Minibinder design against a bacterial metal-dependent phosphohydrolase

The binder covers a largely hydrophobic helical surface and an adjoining N-terminal strand on its target, a bacterial metal-dependent phosphohydrolase. The 63-residue starting design lays a long helix across that surface and pairs its second strand with the target's strand. All structures and outcomes here are computed predictions, and no binding has been measured.

Target sequence: MVQSFIATLEFHDDYTKGHSVLVAKHSMKIGEALGLDKNKLEDLYWAAIMHDIGKIIIPAEILNKSGKLSDSEFNLIKKHPEIGCKIISKSETLQTVSKYVLYHHERWDGKGYPSGLKGDEIPLLSQIISVADSWHAMTSDRAYKKKLNNWEGLEELIKNRGTQFSPIIVDIFIKNKCYLVD

Starting binder: RKYSSFKSYLREIIIEIAKVLTDNVTEIIKEFFGGGDDDGISVDIKFSDNSITIVVSFRKKPQ

Predicted complex (target, then binder):
């Protein structure tokens, strides 16, 4: 039995398409509003672009499954931050962002994965990517998920402020309108 | 330079990541899934003007 995974790393002159590109756009708006320096903004860009690279070796039948996942299937998907970190850590150019990929599913309340980091233990760039990733997921059409409009998405971020998401990042996302991207 | 240095930089990084995958994917699959210790793994890389597509294929072992 042959199983094939396809990853498309899209880069366009204007970077207007794809999940990873849009997550990077939202992330960059947050980073700019935070006043991150040029080197940190570059790290943020690549960490956001690559945050899901670990999915490349997760079986497509699990990634694309409509409906509920079994516990074992979900545990496989939960490995993608560790897999992505492993891939990125072997790059001389990008190895420094591997930790931001590793921790992008940590939760502010410590109930995330893979390590259960809490609050400020979570790297700042991972906190940014978590908000941007969740925003794009909530506001995009999926196979069985109706997308939320901007108001509904902002309400969801606010409800999870201080639990799933860093309070400061949520506040900046709203105040600086980081949900508006070209 | 006649080319956008940023676009050229992006392309070099994507190629580097493709090489990392080509060189390491078997070991990474073993680490996280077990199996895949034969020649059943391939990595295909396709270039276009605006994208690089990486396809990883491997033979899934029976459970």
């Amino acid at each position: 039995m042959v199983q094939s995974f396809i990853a498309t790393l899209e880069f366009h002159d204007d970077y207007t398409k794809g999940h990873s590109v849009l997550v990077a756009k939202h992330s960059m708006k947050i980073g700019e509003a935070l006043g991150l320096d040029k080197n940190k903004l570059e790290d943020l860009y690549w960490a956001a672009i690559m945050h899901d690279i670990g999915k490349i070796i997760i079986p497509a039948e699990i990634l694309n499954k409509s409906g509920k996942l079994s516990d074992s299937e979900f545990n496989l998907i939960k490995k993608h931050p560790e897999i992505g970190c492993k891939i990125i850590s072997k790059s001389e150019t990008l190895q420094t962002v591997s930790k931001y990929v590793l921790y992008h599913h940590e939760r502010w309340d410590g109930k995330g994965y893979p390590s259960g980091l809490k609050g400020d233990e979570i790297p700042l760039l991972s906190q940014i990517i978590s908000v941007a990733d969740s925003w794009h997921a909530m506001t995009s059409d999926r196979a069985y998920k109706k997308k939320l409009n901007n108001w509904e998405g902002l309400e969801e971020l606010i409800k999870n402020r201080g639990t799933q998401f860093s309070p400061i990042i949520v506040d900046i996302f709203i105040k600086n309108k980081c949900y508006l991207v070209d | 330079r006649k080319y956008s240095s940023f676009k050229s930089y992006l392309r070099e990084i994507i190629i580097e990541i493709a090489k990392v995958l080509t060189d390491n994917v078997t070991e990474i699959i073993k680490e996280f899934f077990g199996g895949g210790d034969d020649d059943g793994i391939s990595v295909d890389i396709k270039f276009s003007d605006n994208s690089i597509t990486i396809v990883v294929s491997f033979r899934k072992k029976p459970q």

Each trial makes one or two swaps in the template, meaning the best binder so far.

1. I29Y replaces a helix isoleucine resting against target Ile57. The swap seems favorable to predicted binding and enters the template. Tyr29 keeps that contact, and binder Tyr9 gains a hydrogen bond to target Trp46. The broader ring may cover the target's isoleucine more fully.

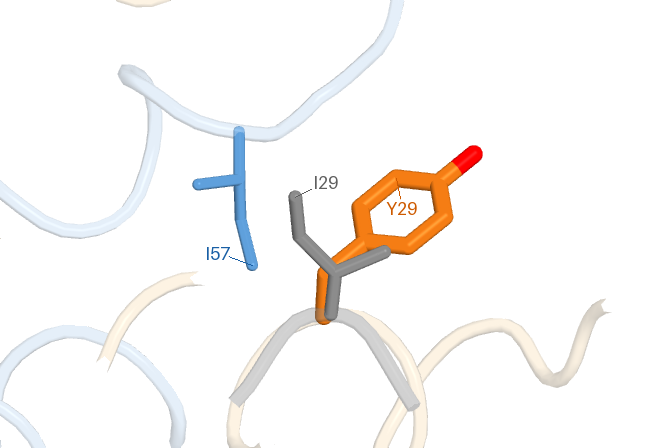
I29Y beside target Ile57, with the old side chain gray, the new one orange and the target blue. The close-ups each come from a single predicted structure, whose polar contacts are dashed; the text counts only contacts that most of the models share.

2. N24W changes a helix residue touching target Lys90, and I54Y a strand residue that pairs with target Ala7 and touches Ile56. Under this variant, interaction is predicted to be strongly disfavored, so the template stands. No reliable pose emerges. Either ring could crowd the interface, but their effects cannot be separated.

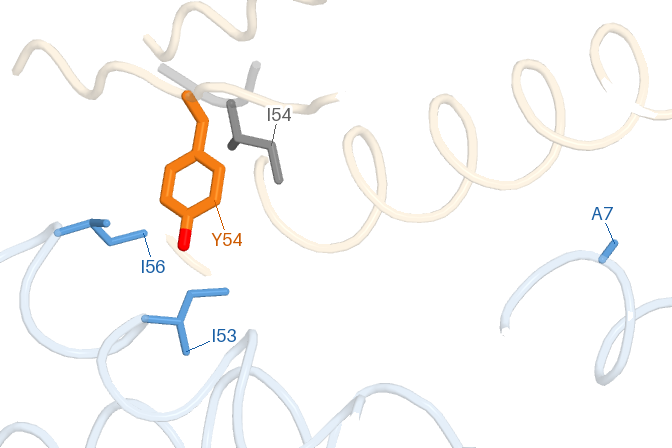
I54Y with target Ala7, Ile53 and Ile56.

3. I17M and F32M alter the helix, where Ile17 meets target Met50 and Leu94, and Phe32 meets target Lys79, Glu82, Ile83 and Lys86. Predicted affinity goes down, and neither swap is kept. Met17 adds target Ile88, while Met32 reaches target Ile57 but leaves Glu82 and Lys86. Binder Phe33 also loses target Ile83. Flexible methionines may pack less firmly than the residues they replace.

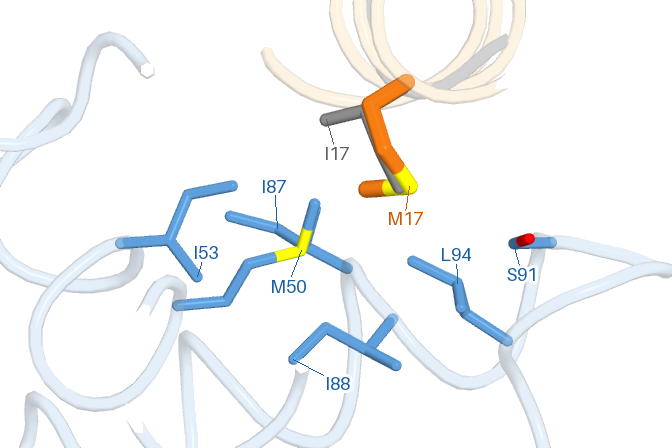
I17M among target Met50, Ile53, Ile88 and Leu94.

4. F32L replaces the same ring, and V55I enlarges a strand valine touching target Ile6. It would seem that the pair leaves modelled affinity lower, and it is dropped. Leu32 touches only target Ile57 and Ile83, and Ile55 has no lasting partner. With trial 3, this suggests that phenylalanine spans the target helix better, though neither trial isolates it.

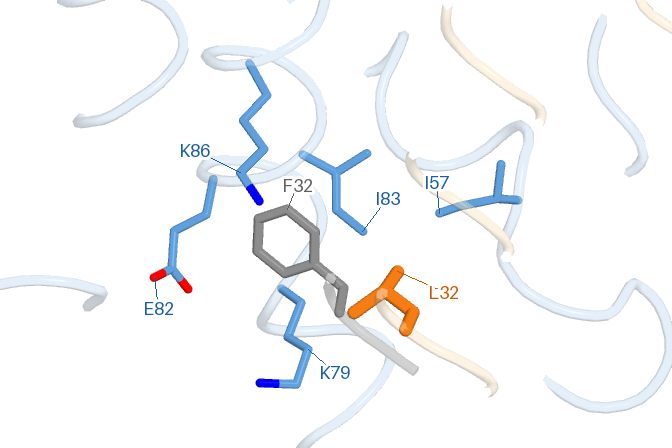
F32L with target Ile57, Lys79, Glu82, Ile83 and Lys86.

5. I17Y changes the helix contact with target Met50 and Leu94, while S48N changes a first-strand serine grazing target Phe11. Placed in the template, the pair seems highly unfavorable to predicted binding and is discarded. The binder cannot be placed with confidence. A bulky, polar-tipped tyrosine plausibly fits this hydrophobic patch poorly, although S48N may contribute.

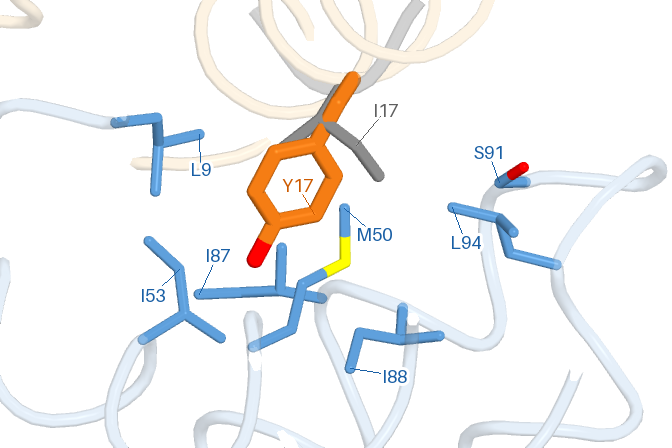
I17Y among target Met50, Ile53, Ile87 and Leu94.

6. L21Y replaces a helix leucine against target Ile56 and Ile87, and I52Q a strand isoleucine that pairs with target Leu9 and touches Phe11. Interaction is expected to be heavily disfavored, and the template stays. There is no dependable pose to inspect. Crowding at binder position 21 and lost hydrophobic packing at 52 are both possible causes.

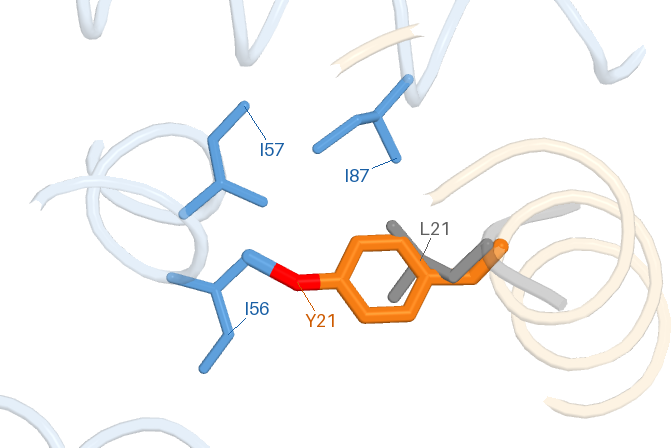
L21Y with target Ile56, Ile57 and Ile87.

7. N50L alters a loop residue whose backbone bonds to target Phe11, and S57H a strand serine hydrogen-bonded to target Ser4. Predicted affinity stays about the same, and neither is adopted. Leu50 gives up the backbone bond and leans on target His12, while His57 retains the bond to target Ser4. Gains and losses may cancel.

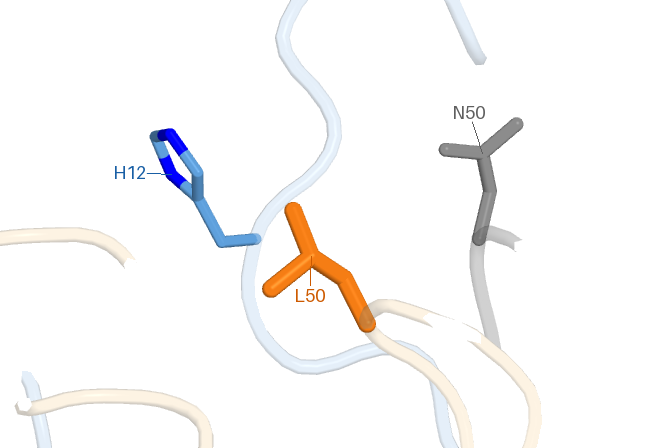
N50L beside target His12, with the old binder laid onto the new pose.

8. R11H changes a helix arginine touching target Phe11. F58V shrinks a strand residue that pairs with target Gln3 and covers Phe5 and Ile57. These appear to leave computed affinity roughly where it was, and the template is unchanged. His11 has no persistent contact, and Val58 keeps only target Phe5. Binder Tyr29 now also reaches that ring, perhaps compensating.

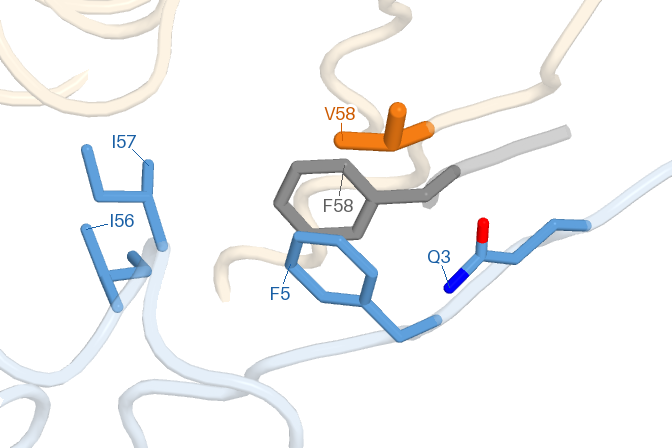
F58V with target Gln3, Phe5, Ile56 and Ile57.

9. V20L enlarges a helix valine against target Ile87, Lys90 and Ser91, while F58S removes the ring over target Phe5 and Ile57. The pair seems very unfavorable to modelled binding and is dropped. The binder shifts, Leu20 loses target Ile87, and Ser58 makes no stable contact. Leucine may be too large, or serine may lack the hydrophobic surface that valine still offers at 58.

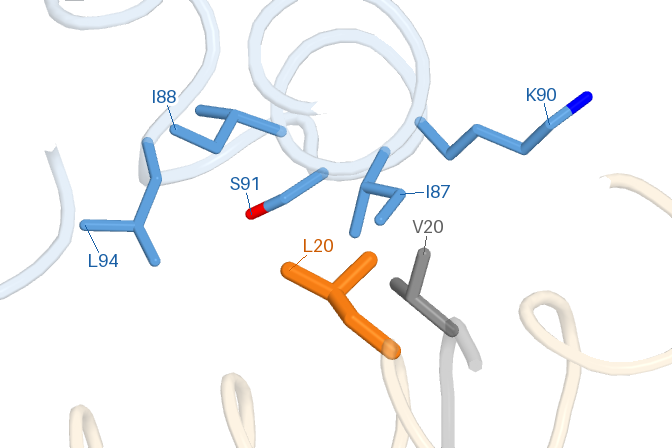
V20L among target Ile87, Lys90 and Ser91.

10. F6N changes a loop residue with no lasting target contact, and L10R a helix leucine against target Phe11, Tyr45 and Trp46. Under this variant, interaction is predicted to be favored, and both swaps join the template. Asn6 remains unengaged. Arg10 still lies against target Tyr45 and Trp46 and hydrogen-bonds to the backbone of target Asp13, which also gains a salt bridge from binder Arg11. Arginine probably suits this boundary by combining a long nonpolar stem with a polar tip, though F6N may help too.

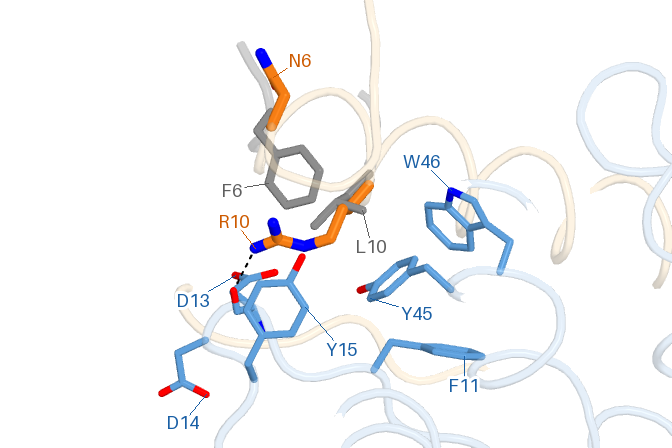
L10R and F6N with target Phe11, Asp13, Tyr45 and Trp46.

11. E16T shortens a helix glutamate hydrogen-bonded to target Ser91, Thr93 and the backbone of Glu92 and Thr93. I28L reshapes a helix contact with target Lys86, Ile87 and Lys90. They would seem to leave predicted affinity far lower, and neither is kept. The pose moves, Thr16 merely brushes target Ser91, and Leu28 retains only target Lys86. Threonine is probably too short to rebuild the hydrogen bonds, and poorer packing may add to the loss.

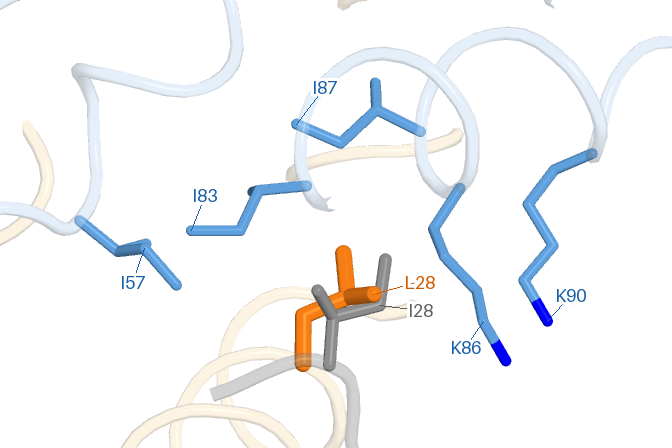
I28L with target Ile83, Lys86, Ile87 and Lys90.

12. I14M replaces a helix isoleucine against target Phe11. Predicted affinity is essentially unchanged, so the template keeps isoleucine. Met14 additionally reaches target Trp46 and Met50, while binder Ser51 loses its hydrogen bond to target Glu10. That loss, or the cost of ordering a flexible chain, may offset the extra packing.

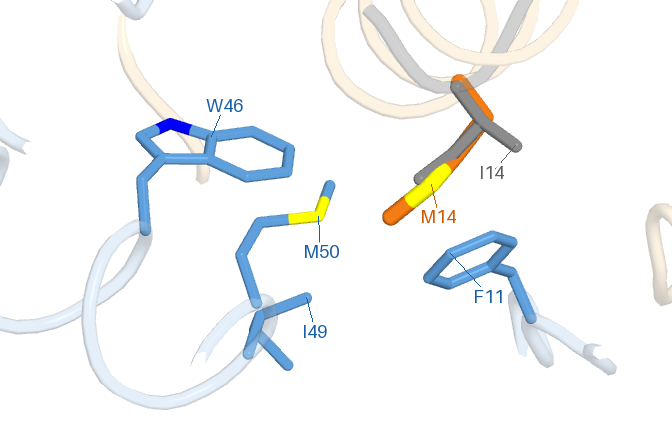
I14M with target Phe11, Trp46, Ile49 and Met50.

13. S4M replaces a loop serine that hydrogen-bonds to target Tyr15 and Glu42 and touches Tyr45. D39Y replaces a first-strand aspartate with no regular target partner. Together they seem favorable to computed binding, and both are carried forward. Met4 trades the hydrogen bonds for packing against target Tyr15 and Tyr45, and Tyr39 meets target Phe5. Either or both may help by covering aromatic surface.

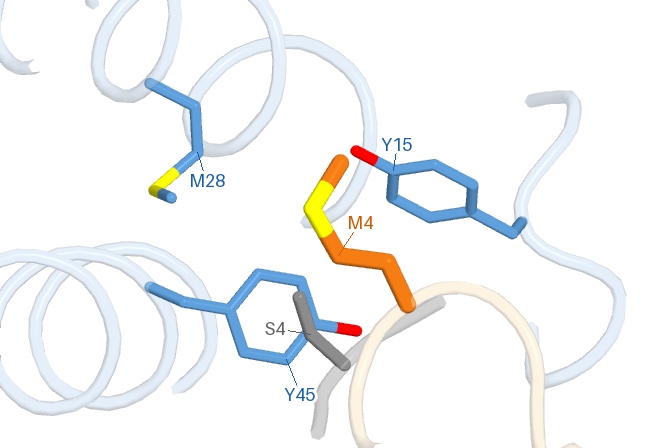
S4M with target Tyr15, Met28 and Tyr45, with the old binder laid onto the new pose.

14. K2I and Y3I alter the N-terminal loop, where Lys2 has no fixed partner and Tyr3 lies against target Met28, Glu42, Tyr45 and Trp46. Interaction is expected to be largely unaffected, and the template stands. Ile2 stays unengaged, and Ile3 loses only target Met28, suggesting that a smaller hydrophobic side chain suffices.

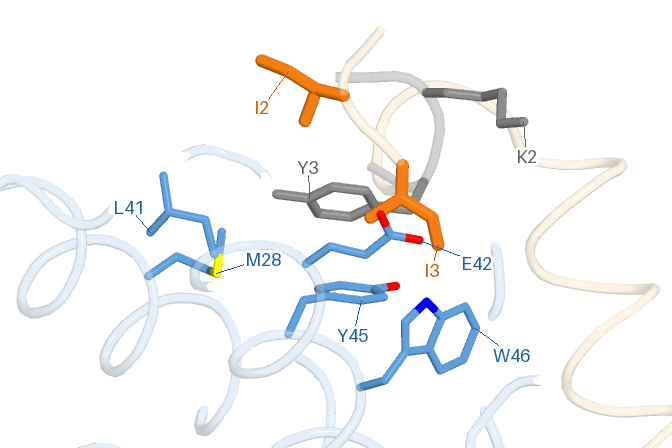
Y3I and K2I with target Met28, Glu42, Tyr45 and Trp46.

15. I13Y changes a helix residue against target Trp46, Thr93 and Leu94, and Y29T shrinks the one on target Ile57. Predicted affinity falls, and both are discarded. Tyr13 loses target Thr93, and Thr29 hardly reaches target Ile57. This fits the preference for bulk at binder position 29 suggested by trial 1, although Tyr13 may also fit poorly.

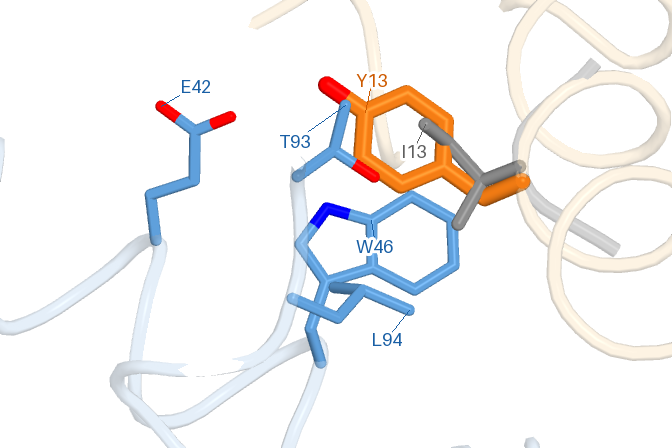
I13Y with target Glu42, Trp46, Thr93 and Leu94.

16. I28G removes a helix side chain lying on target Lys86 and Ile87. N50L changes the loop residue that now pairs with target Asp13 and touches Asp14. They appear to leave modelled affinity much lower, and the template is retained. Gly28 only grazes target Ile57, while Leu50 keeps its backbone bond. Since N50L is tolerated alongside S57H in trial 7, glycine is the likelier cause, as it removes packing and tends to destabilize helices.

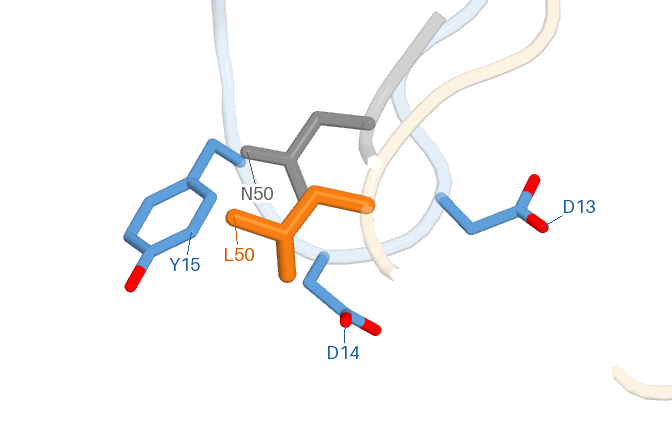
N50L with target Asp13, Asp14 and Tyr15.

The best design is the template from trial 13, carrying S4M, F6N, L10R, I29Y and D39Y. It is predicted to bind far better than the start, with a confidently modelled interface.

Final binder: RKYMSNKSYRREIIIEIAKVLTDNVTEIYKEFFGGGDDYGISVDIKFSDNSITIVVSFRKKPQ

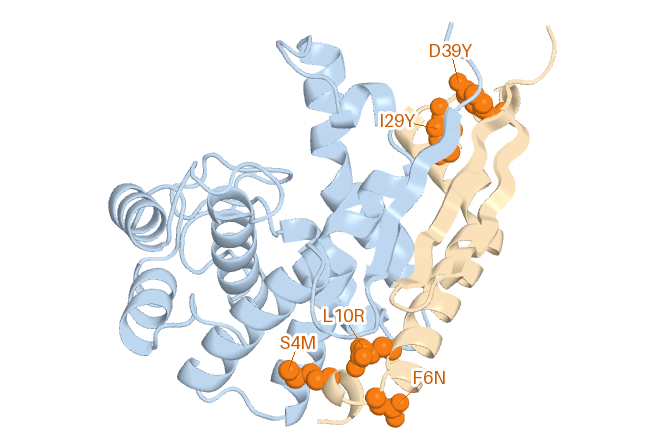
The final complex, with the target pale blue, the binder pale orange and side chains that differ from the start as orange spheres.

The predictions favor a binder helix with compact hydrophobic side chains at Ile13, Ile17, Val20, Leu21 and Ile28, and aromatic rings at Tyr29, Phe32 and Phe33 over target Ile57 and Ile83. They also favor long polar side chains at the borders, with binder Glu16 reaching the target's Ser91 to Thr93 loop and Arg10 reaching target Asp13. Binder Met4 and Tyr39 cover outlying target aromatics.

The favored design also pairs its second strand with the target's through the backbones of hydrophobic Ile52, Ile54, Val56 and Phe58. Their partners lie two residues further along the target than at the start, so the exact register is uncertain.

The predictions argue against tyrosine at binder positions 13, 17, 21 or 54, shortening 16, 28 or 29, losing the ring at 32, and polar residues at 52 or 58. Each of these cautions rests on paired swaps, so the share of any single position remains an inference.